# Side-chain changes in a minibinder against Trichinella protein N-terminal glutamine amidohydrolase

A phenylalanine at the end of a loop, just ahead of a short strand, marks this site on protein N-terminal glutamine amidohydrolase from Trichinella. Around it lie other aromatic side chains, valines and loops rich in charged and polar residues.

Target sequence: MLSFDPVLSVSNSHITENGISKTRNEENVWHLSKQLIQAFPSSECRVCFLTNCKRKVSLWHQRTGDPNFEGFVVWDYHVFAMLHHDEQGELIFDLDTTLQFPCSAKEYFEKAIRPDCENHRNRRLFRVVDAKLYVEKFASDRSHMISPETYSHPPPWPIIVTHNCQNNLSKWLEVAVDRCPHTDSYGCVFDLEQFEQLCNNSC

Starting binder, 70 residues: MTAEEFRARARERIEALRATRPLLAEFLLEMLEELDVEEFARRFSPPGGDLEATLAYYARMAGRRGRRRR

The predicted pose of the binder on its target:
């Protein structure tokens, strides 16, 4: 039903470059969110950061995953958008999914997140933030890309910065909270069961 | 196959992933340590896999990571 051309034209040329998709995921979603807000100005649009304190989260149906194991990957973090559609309910816009784009949140939760594969050592947490706030506040100087294996090809687009902030990626990834839900100036951190409630929210 | 035998063989194959996919290897080794082997195979194997199929899958994964094997 929904048809739009997000920043996929920019990100598609770089998705095939090995090792780059994970460092561009939050920036690609920043651009996607701008398009979603413009296309659906009356709809609630949110950005979701999937991570945990150990930076090891499982996810299925990912383009970089093994197609013989339903696209299974382990990310340090992963970012996607969520849009509330009046008729279709919650929709997930995961740029790396091999499921439909967009995908119903219920299907994404069952097939890609897979709650029955959760374990207590690597419990997955979800920071959910209003997309307008994300677009306005997010900044990254890409310092997380500096490693002993020095990234040889930086992304071709400009760094996303704000007037007084060059890098706040670590704030979006901060999920070490005493209890969920936990609201702060970067949105709200939910556990898996609470995120399931968001995915099943139909109006 | 016994659970002890499965864990030893699975660990060996998953450790081989560490050079190219260290985050995946670390995750799988943690799950292998903490889950019953039947539960590990159920969650982290292609659908329909039993313990033998699970070992075969991880042997193939460790061996077929393409050009990185060279």
């Amino acid at each position: 039903m929904l048809s739009f051309d997000p920043v996929l034209s920019v990100s598609n040329s770089h998705i095939t470059e090995n090792g780059i998709s994970k460092t561009r995921n939050e920036e690609n979603v920043w651009h996607l969110s701008k398009q979603l807000i413009q296309a659906f100005p009356s709809s609630e649009c949110r950005v979701c950061f999937l991570t945990n304190c150990k930076r090891k989260v499982s996810l299925w149906h990912q383009r970089t995953g093994d197609p013989n194991f339903e696209g299974f990957v382990v990310w340090d973090y992963h970012v996607f958008a969520m849009l509330h559609h009046d008729e279709q309910g919650e929709l997930i816009f995961d740029l790396d999914t091999t499921l439909q784009f967009p995908c119903s949140a219920k299907e994404y939760f069952e097939k890609a997140i897979r709650p029955d594969c959760e374990n207590h050592r690597n419990r997955r947490l979800f920071r959910v933030v209003d997309a307008k706030l994300y677009v306005e506040k997010f900044a990254s100087d890409r310092s997380h890309m500096i490693s002993p294996e020095t990234y040889s090809h930086p992304p071709p687009w400009p760094i996303i910065v704000t007037h007084n902030c060059q890098n706040n990626l670590s704030k979006w990834l901060e999920v070490a909270v005493d209890r969920c839900p936990h609201t702060d100036s970067y949105g709200c951190v939910f556990d898996l069961e609470q995120f399931e409630q968001l995915c099943n929210n139909s109006c | 196959m016994t659970a002890e035998e499965f864990r030893a063989r699975a660990r060996e194959r998953i450790e081989a992933l560490r050079a190219t996919r260290p985050l995946l290897a670390e995750f799988l080794l943690e799950m292998l340590e903490e889950l019953d082997v039947e539960e590990f195979a159920r969650r982290f194997s292609p659908p329909g896999g039993d313990l033998e199929a699970t070992l075969a899958y991880y042997a193939r994964m460790a061996g077929r990571r393409g050009r990185r094997r060279r």

All structures were predicted, and all shifts in binding were computed from them rather than measured.

In the starting model, the binder's Leu24, Phe27 and Phe44 surrounded that target phenylalanine, Phe72. Acidic residues on the binder's second helix met target Lys56 and Arg121, while binder Tyr57 and Arg64 held target Asp66. Each round applied changes to the current lead, the best binder up to that point.

## Round 1: Phe44→Tyr

Phe44→Tyr, in a binder loop, was predicted to be helpful and was carried forward. Both rings rested against target Trp60 and Phe72, but with tyrosine present, neighbouring binder Arg43 gained a hydrogen bond to the target's Cys117 backbone. The hydroxyl may have suited this polar border while the ring preserved the aromatic contacts.

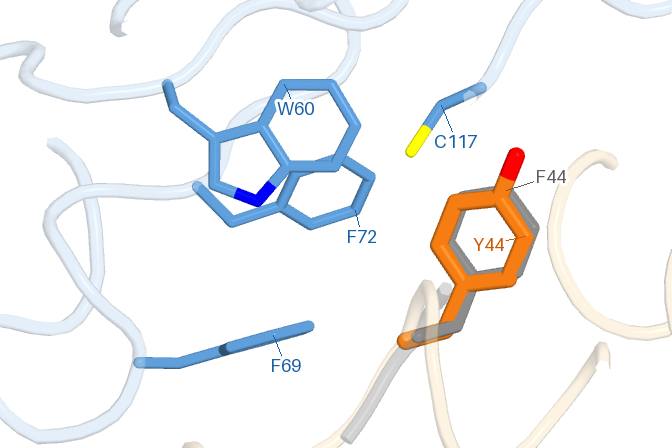
Phe44→Tyr, with the old side chain in gray, the new one in orange, and target Trp60, Phe69, Phe72 and Cys117 in blue. Dashes in these pictures mark polar contacts in a single prediction; some don't hold up in repeat predictions, and the text doesn't count them.

## Round 2: Leu24→Glu, Glu30→Asp, Gly49→Ala

The combination of Leu24→Glu, Glu30→Asp and Gly49→Ala was superior by the score and became the current lead. On the binder's second helix, Leu24 had touched target Phe72; Glu24 instead lay along target Val73 and Val74, hydrogen bonding to the latter's backbone. Binder Leu28 took up contact with Phe72.

Binder Asp30 kept the links to target Lys56 and Asn122 and added a salt bridge to Arg121, while loop position 49 made no lasting contact in either form. The bond to the strand was a plausible source of the gain, but no change was tested alone here.

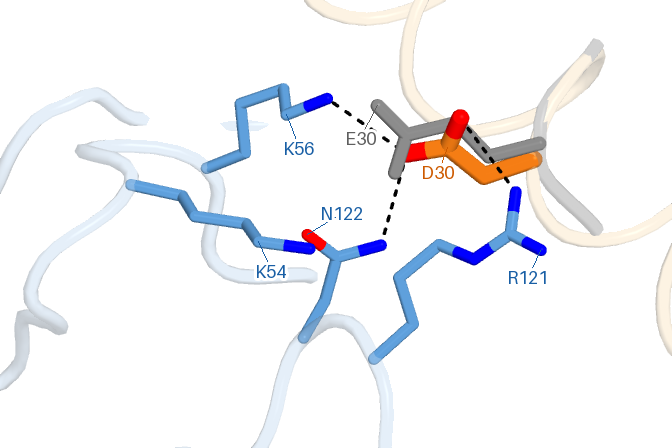
Glu30→Asp beside target Lys54, Lys56, Arg121 and Asn122.

## Round 3: Arg21→Leu

Arg21→Leu was predicted to be harmless, but offered no advantage and was not kept. The binder's loop arginine had donated a hydrogen bond to the backbone of target Thr64, whereas leucine found no stable partner. That bond apparently contributed little.

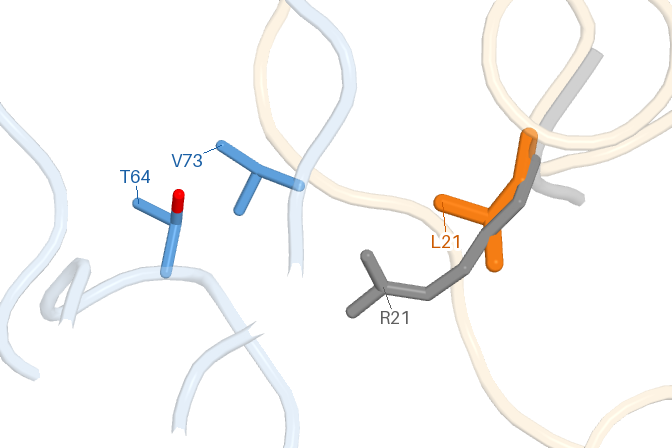
Arg21→Leu with target Thr64 and Val73.

## Round 4: Leu23→Glu, Glu26→Asp, Phe27→Tyr

Together, Leu23→Glu, Glu26→Asp and Phe27→Tyr on the second helix were inferior by the score and were dropped. Binder Leu23 had spanned target Val74, Trp75 and Asp76, but glutamate reached only Val74. Position 26 still just grazed target Lys56. Binder Tyr27 and Asp30 lost touch with target Asn122, and Asp30 ceded its salt bridge with target Arg121 to binder Glu34. A new carboxylate near Asp76 may have been unfavorable, although the changes could not be separated.

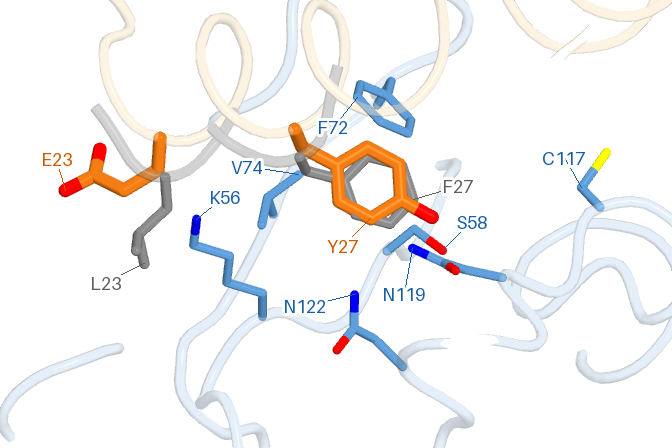
Phe27→Tyr and Leu23→Glu, with target residues including Ser58, Phe72, Val74 and Asn122.

## Round 5: Met31→Leu, Tyr57→Arg, Arg64→Lys

Met31→Leu, Tyr57→Arg and Arg64→Lys were jointly predicted to be very harmful, so the current lead stood. Leu31 preserved the contact with target Asn119. Tyr57, on the binder's fourth helix, had leaned against target Phe69 and hydrogen bonded to Asp66, which also formed a salt bridge with binder Arg64. Neither replacement engaged the target steadily. Releasing this target loop probably caused the loss, and positive charge alone did not hold it.

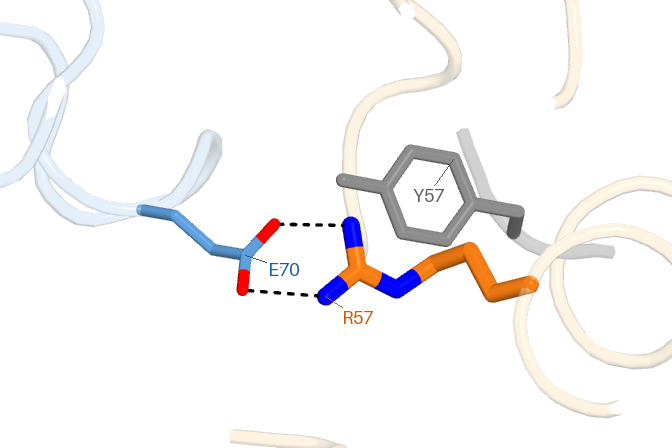
Tyr57→Arg near target Glu70, with the old binder laid onto the new pose.

## Round 6: Glu34→Ser

Glu34→Ser left the score about level and was not adopted. The glutamate, on the second helix, had only skimmed target Asn119, His120 and Arg121; serine settled against Arg121. Target Lys56 meanwhile switched its salt bridge from binder Asp30 to Glu26, suggesting that these acids could substitute for one another.

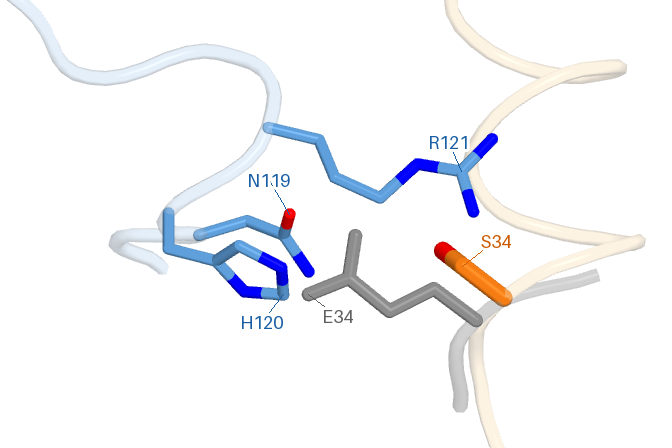
Glu34→Ser alongside target Asn119, His120 and Arg121.

## Round 7: Tyr44→Phe

The reversal Tyr44→Phe was predicted to be harmful, and tyrosine stayed. In the current lead, binder Tyr44 touched target Trp60, Phe69 and Phe72 and hydrogen bonded to the Cys117 backbone. Phenylalanine could not make that bond and lost Phe72, and the binder shifted on the target. This agreed with round 1 and suggested that the hydroxyl helped to position the ring.

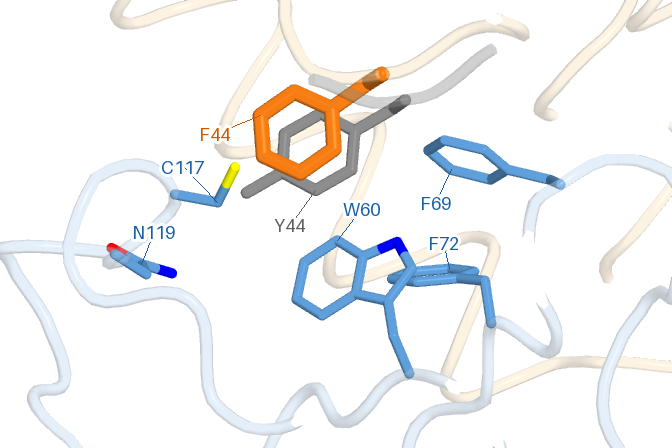
Tyr44→Phe among target Trp60, Phe69, Phe72, Cys117 and Asn119.

## Round 8: Leu28→Arg

With Leu28→Arg, the design was inferior by the score and was set aside. Arginine still reached target Phe72 from the second helix, but the pose moved, and binder Glu24 and Arg21 lost their hydrogen bonds to the target backbone. A long, charged side chain probably fitted poorly where leucine had offered a compact nonpolar surface.

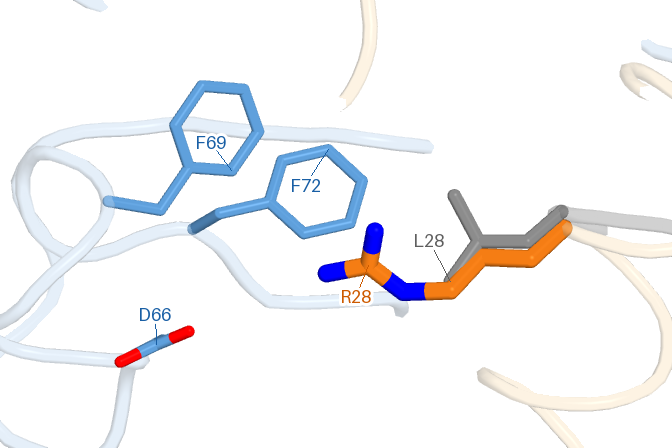
Leu28→Arg with target Asp66, Phe69 and Phe72.

## Round 9: Asp30→Glu

Asp30→Glu was predicted to be harmless, and the current lead retained aspartate. The longer acid maintained the links to target Lys56 and Asn122, while binder Glu34 took over the salt bridge to target Arg121. By undoing one change from round 2, this variant suggested that the earlier gain owed more to Leu24→Glu, Gly49→Ala or both.

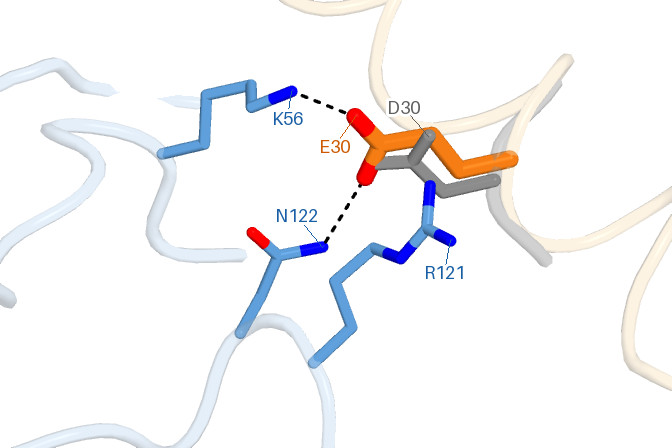
Asp30→Glu facing target Lys56, Arg121 and Asn122.

## Round 10: Arg43→Glu

Arg43→Glu, on the third helix, was predicted to be harmful and was discarded. Arginine had donated hydrogen bonds to the backbone of target Cys117 and Glu118. Glutamate touched Cys117 without those bonds, and binder Leu28 parted from target Phe72. An acid cannot ordinarily donate to backbone carbonyls, and target Asp116 and Glu118 may also have repelled it.

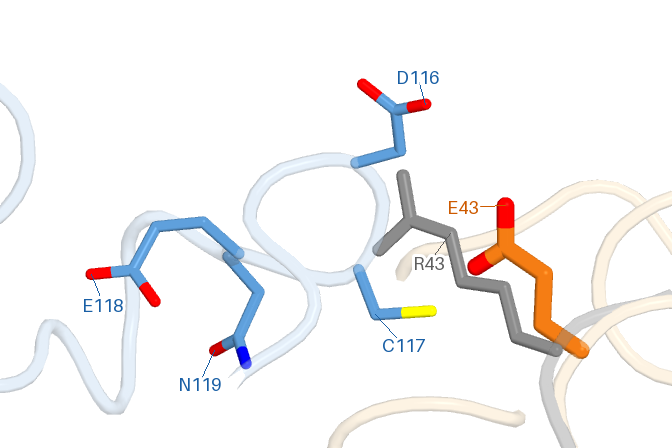
Arg43→Glu beside target Asp116, Cys117, Glu118 and Asn119.

## Round 11: Asp30→Glu, Met31→Arg, Pro47→Asp

Combining Asp30→Glu, Met31→Arg and Pro47→Asp made no clear difference to the score, and none was retained. Binder Glu30 held target Lys56 and Asn122, and Arg31 added a hydrogen bond to target Asn119. In the binder loop, Asp47 gave up proline's contact with target Glu70, and nearby Arg43 lost its bond to target Cys117. Gains and losses may have cancelled, or each may have been small.

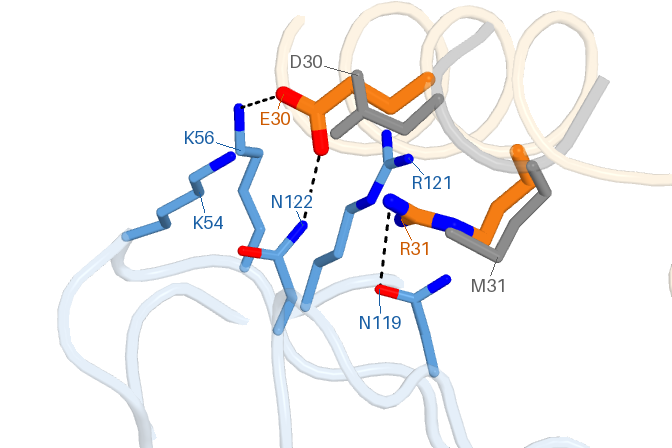
Asp30→Glu and Met31→Arg with target Lys54, Lys56, Asn119, Arg121 and Asn122.

## Round 12: Phe27→Tyr, Pro47→Ser, Arg64→Lys

As a set, Phe27→Tyr, Pro47→Ser and Arg64→Lys were predicted to be harmless, leaving the current lead in place. Tyr27 kept the ring's contacts and added hydrogen bonds to target Ser58 and Asn119. Ser47 let go of target Glu70, and binder Arg43 again lost its Cys117 bond. With binder Tyr57 present, Lys64 did pair with target Asp66, which pointed to Tyr57→Arg as the likelier problem in round 5.

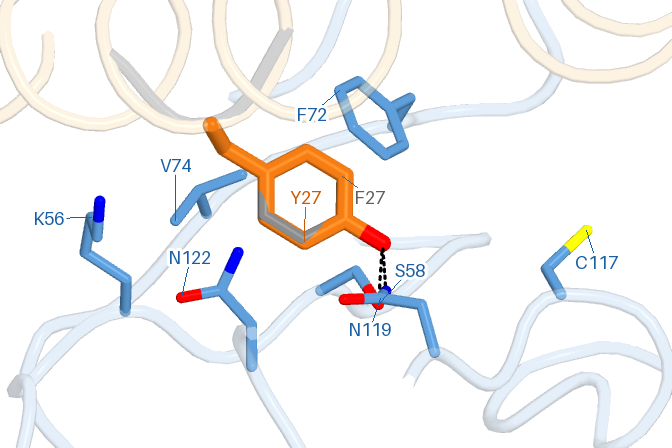
Phe27→Tyr amid target residues including Ser58, Phe72, Val74, Asn119 and Asn122.

## Round 13: Glu24→Asp

Glu24→Asp was neither superior nor inferior by the score, so glutamate remained. The shorter side chain lost target Val73 but still touched Val74 and hydrogen bonded to its backbone. Reaching the strand's backbone seemed to matter more than side-chain length.

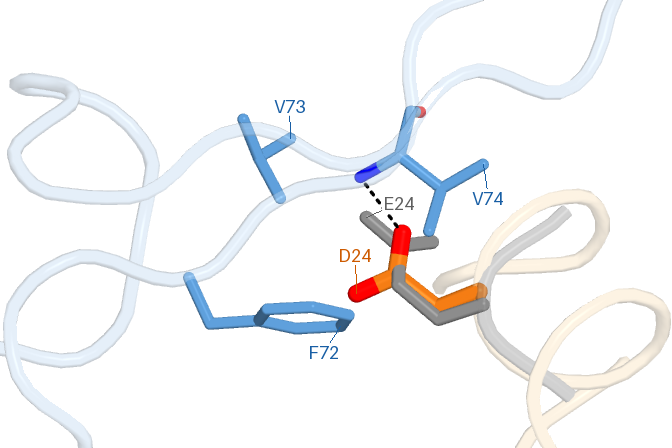
Glu24→Asp next to target Phe72, Val73 and Val74.

## Round 14: Leu28→Ile

Leu28→Ile was predicted to be harmful and was not carried forward. Both isomers touched target Phe72. Binder Arg43 lost its bond to target Cys117, but that had also happened in rounds 11 and 12 at no net cost, so the contacts did not explain the result. Isoleucine's branching near the backbone may have suited this helical position less well.

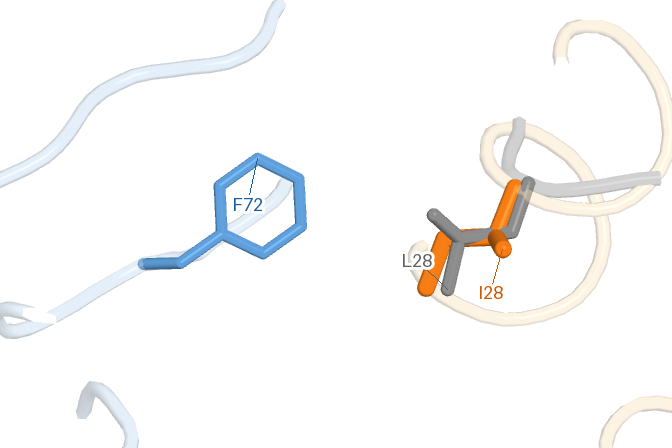
Leu28→Ile against target Phe72.

## Round 15: Leu23→Ala, Glu26→Gln, Asp30→Glu

The design with Leu23→Ala, Glu26→Gln and Asp30→Glu roughly tied with the current lead and did not replace it. Ala23 kept target Val74 but lost Trp75 and Asp76, while Gln26 rested on target Lys56. Glu30 again left target Arg121 to binder Glu34. Position 23 had shed the same contacts in round 4, so their loss alone was unlikely to explain that earlier decline.

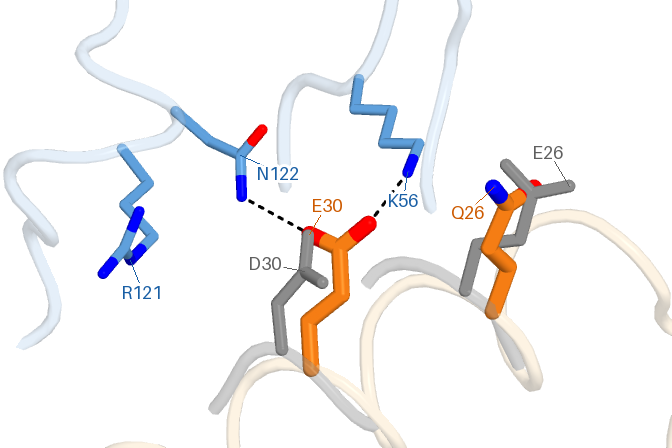
Asp30→Glu and Glu26→Gln near target Lys56, Arg121 and Asn122.

## Round 16: Leu23→Phe, Glu24→Asp, Tyr58→Phe

Leu23→Phe, Glu24→Asp and Tyr58→Phe gave a design that was inferior by the score and went no further. Phe23 traded target Trp75 for Lys56, Asp24 kept the bond to target Val74, and Phe58 on the fourth helix lost a glancing contact with target Phe69. Binder Leu28 also left target Phe72, and binder Asp30 exchanged target Lys56 for Lys54. Since Glu24→Asp alone had been tolerated, suspicion fell on the added bulk at 23 or the missing hydroxyl at 58.

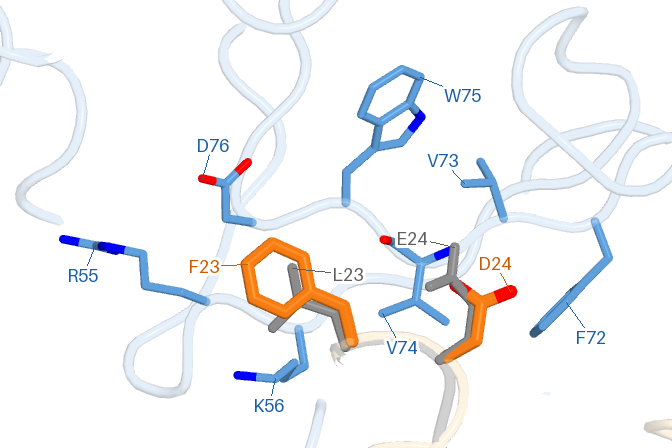
Leu23→Phe and Glu24→Asp, with target residues including Lys56, Val74, Trp75 and Asp76.

## Round 17: Glu34→Gln, Arg43→Lys, Tyr57→Asp

Glu34→Gln, Arg43→Lys and Tyr57→Asp were together predicted to be very harmful and were rejected. Gln34 gained a hydrogen bond to target His120, and Lys43 bonded to the target backbone at Asp116 instead of Cys117 and Glu118. Asp57 still touched target Phe69 but lost Asp66, whose like charge probably repelled it. Both of the largest declines thus involved replacing binder Tyr57, although it was never changed alone.

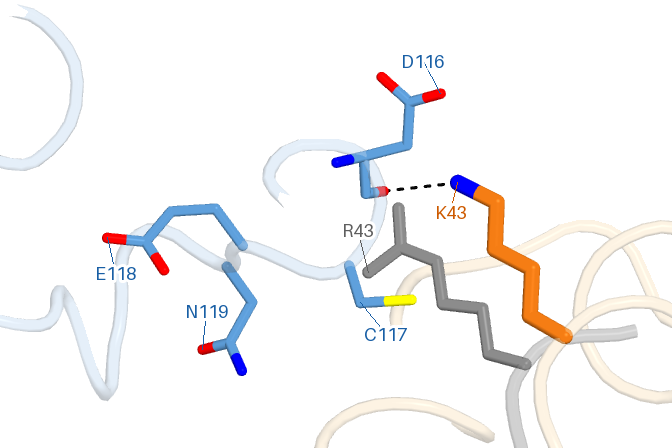
Arg43→Lys with target Asp116, Cys117, Glu118 and Asn119.

## The final design: Leu24→Glu, Glu30→Asp, Phe44→Tyr, Gly49→Ala

The best design overall came from round 2. It was far superior to the start by the score, and its interface was predicted with confidence.

Final sequence: MTAEEFRARARERIEALRATRPLEAEFLLDMLEELDVEEFARRYSPPGADLEATLAYYARMAGRRGRRRR

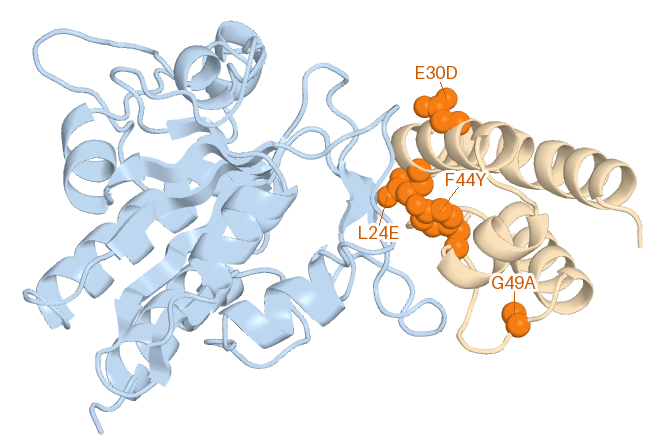
The whole final complex, with the target in pale blue, the binder in pale orange and side chains that differ from the start as orange spheres.

## What this target wants from a binder

The predictions favored nonpolar cover for target Phe72, bordered by hydrogen bonds to the target's backbone. On the binder, that cover came from an aromatic ring at 27, leucine at 28 and tyrosine at 44, whose hydroxyl also reached target Cys117. Binder Arg43 bonded to the same target loop, and an acid of either length at binder position 24 reached the backbone of target Val74. Binder Tyr57 appeared to anchor target Asp66 and Phe69, supported by arginine or lysine at 64, though that evidence came from combined changes.

Either acid served at binder position 30, opposite target Lys56, and binder positions 21, 31, 34 and 47 each accepted quite different chemistry. The predictions argued against removing the hydroxyl at 44, placing arginine or isoleucine at 28, or reversing the charge at 43. With less certainty about the individual cause, they also disfavored a charged residue at 57 and glutamate or phenylalanine at 23.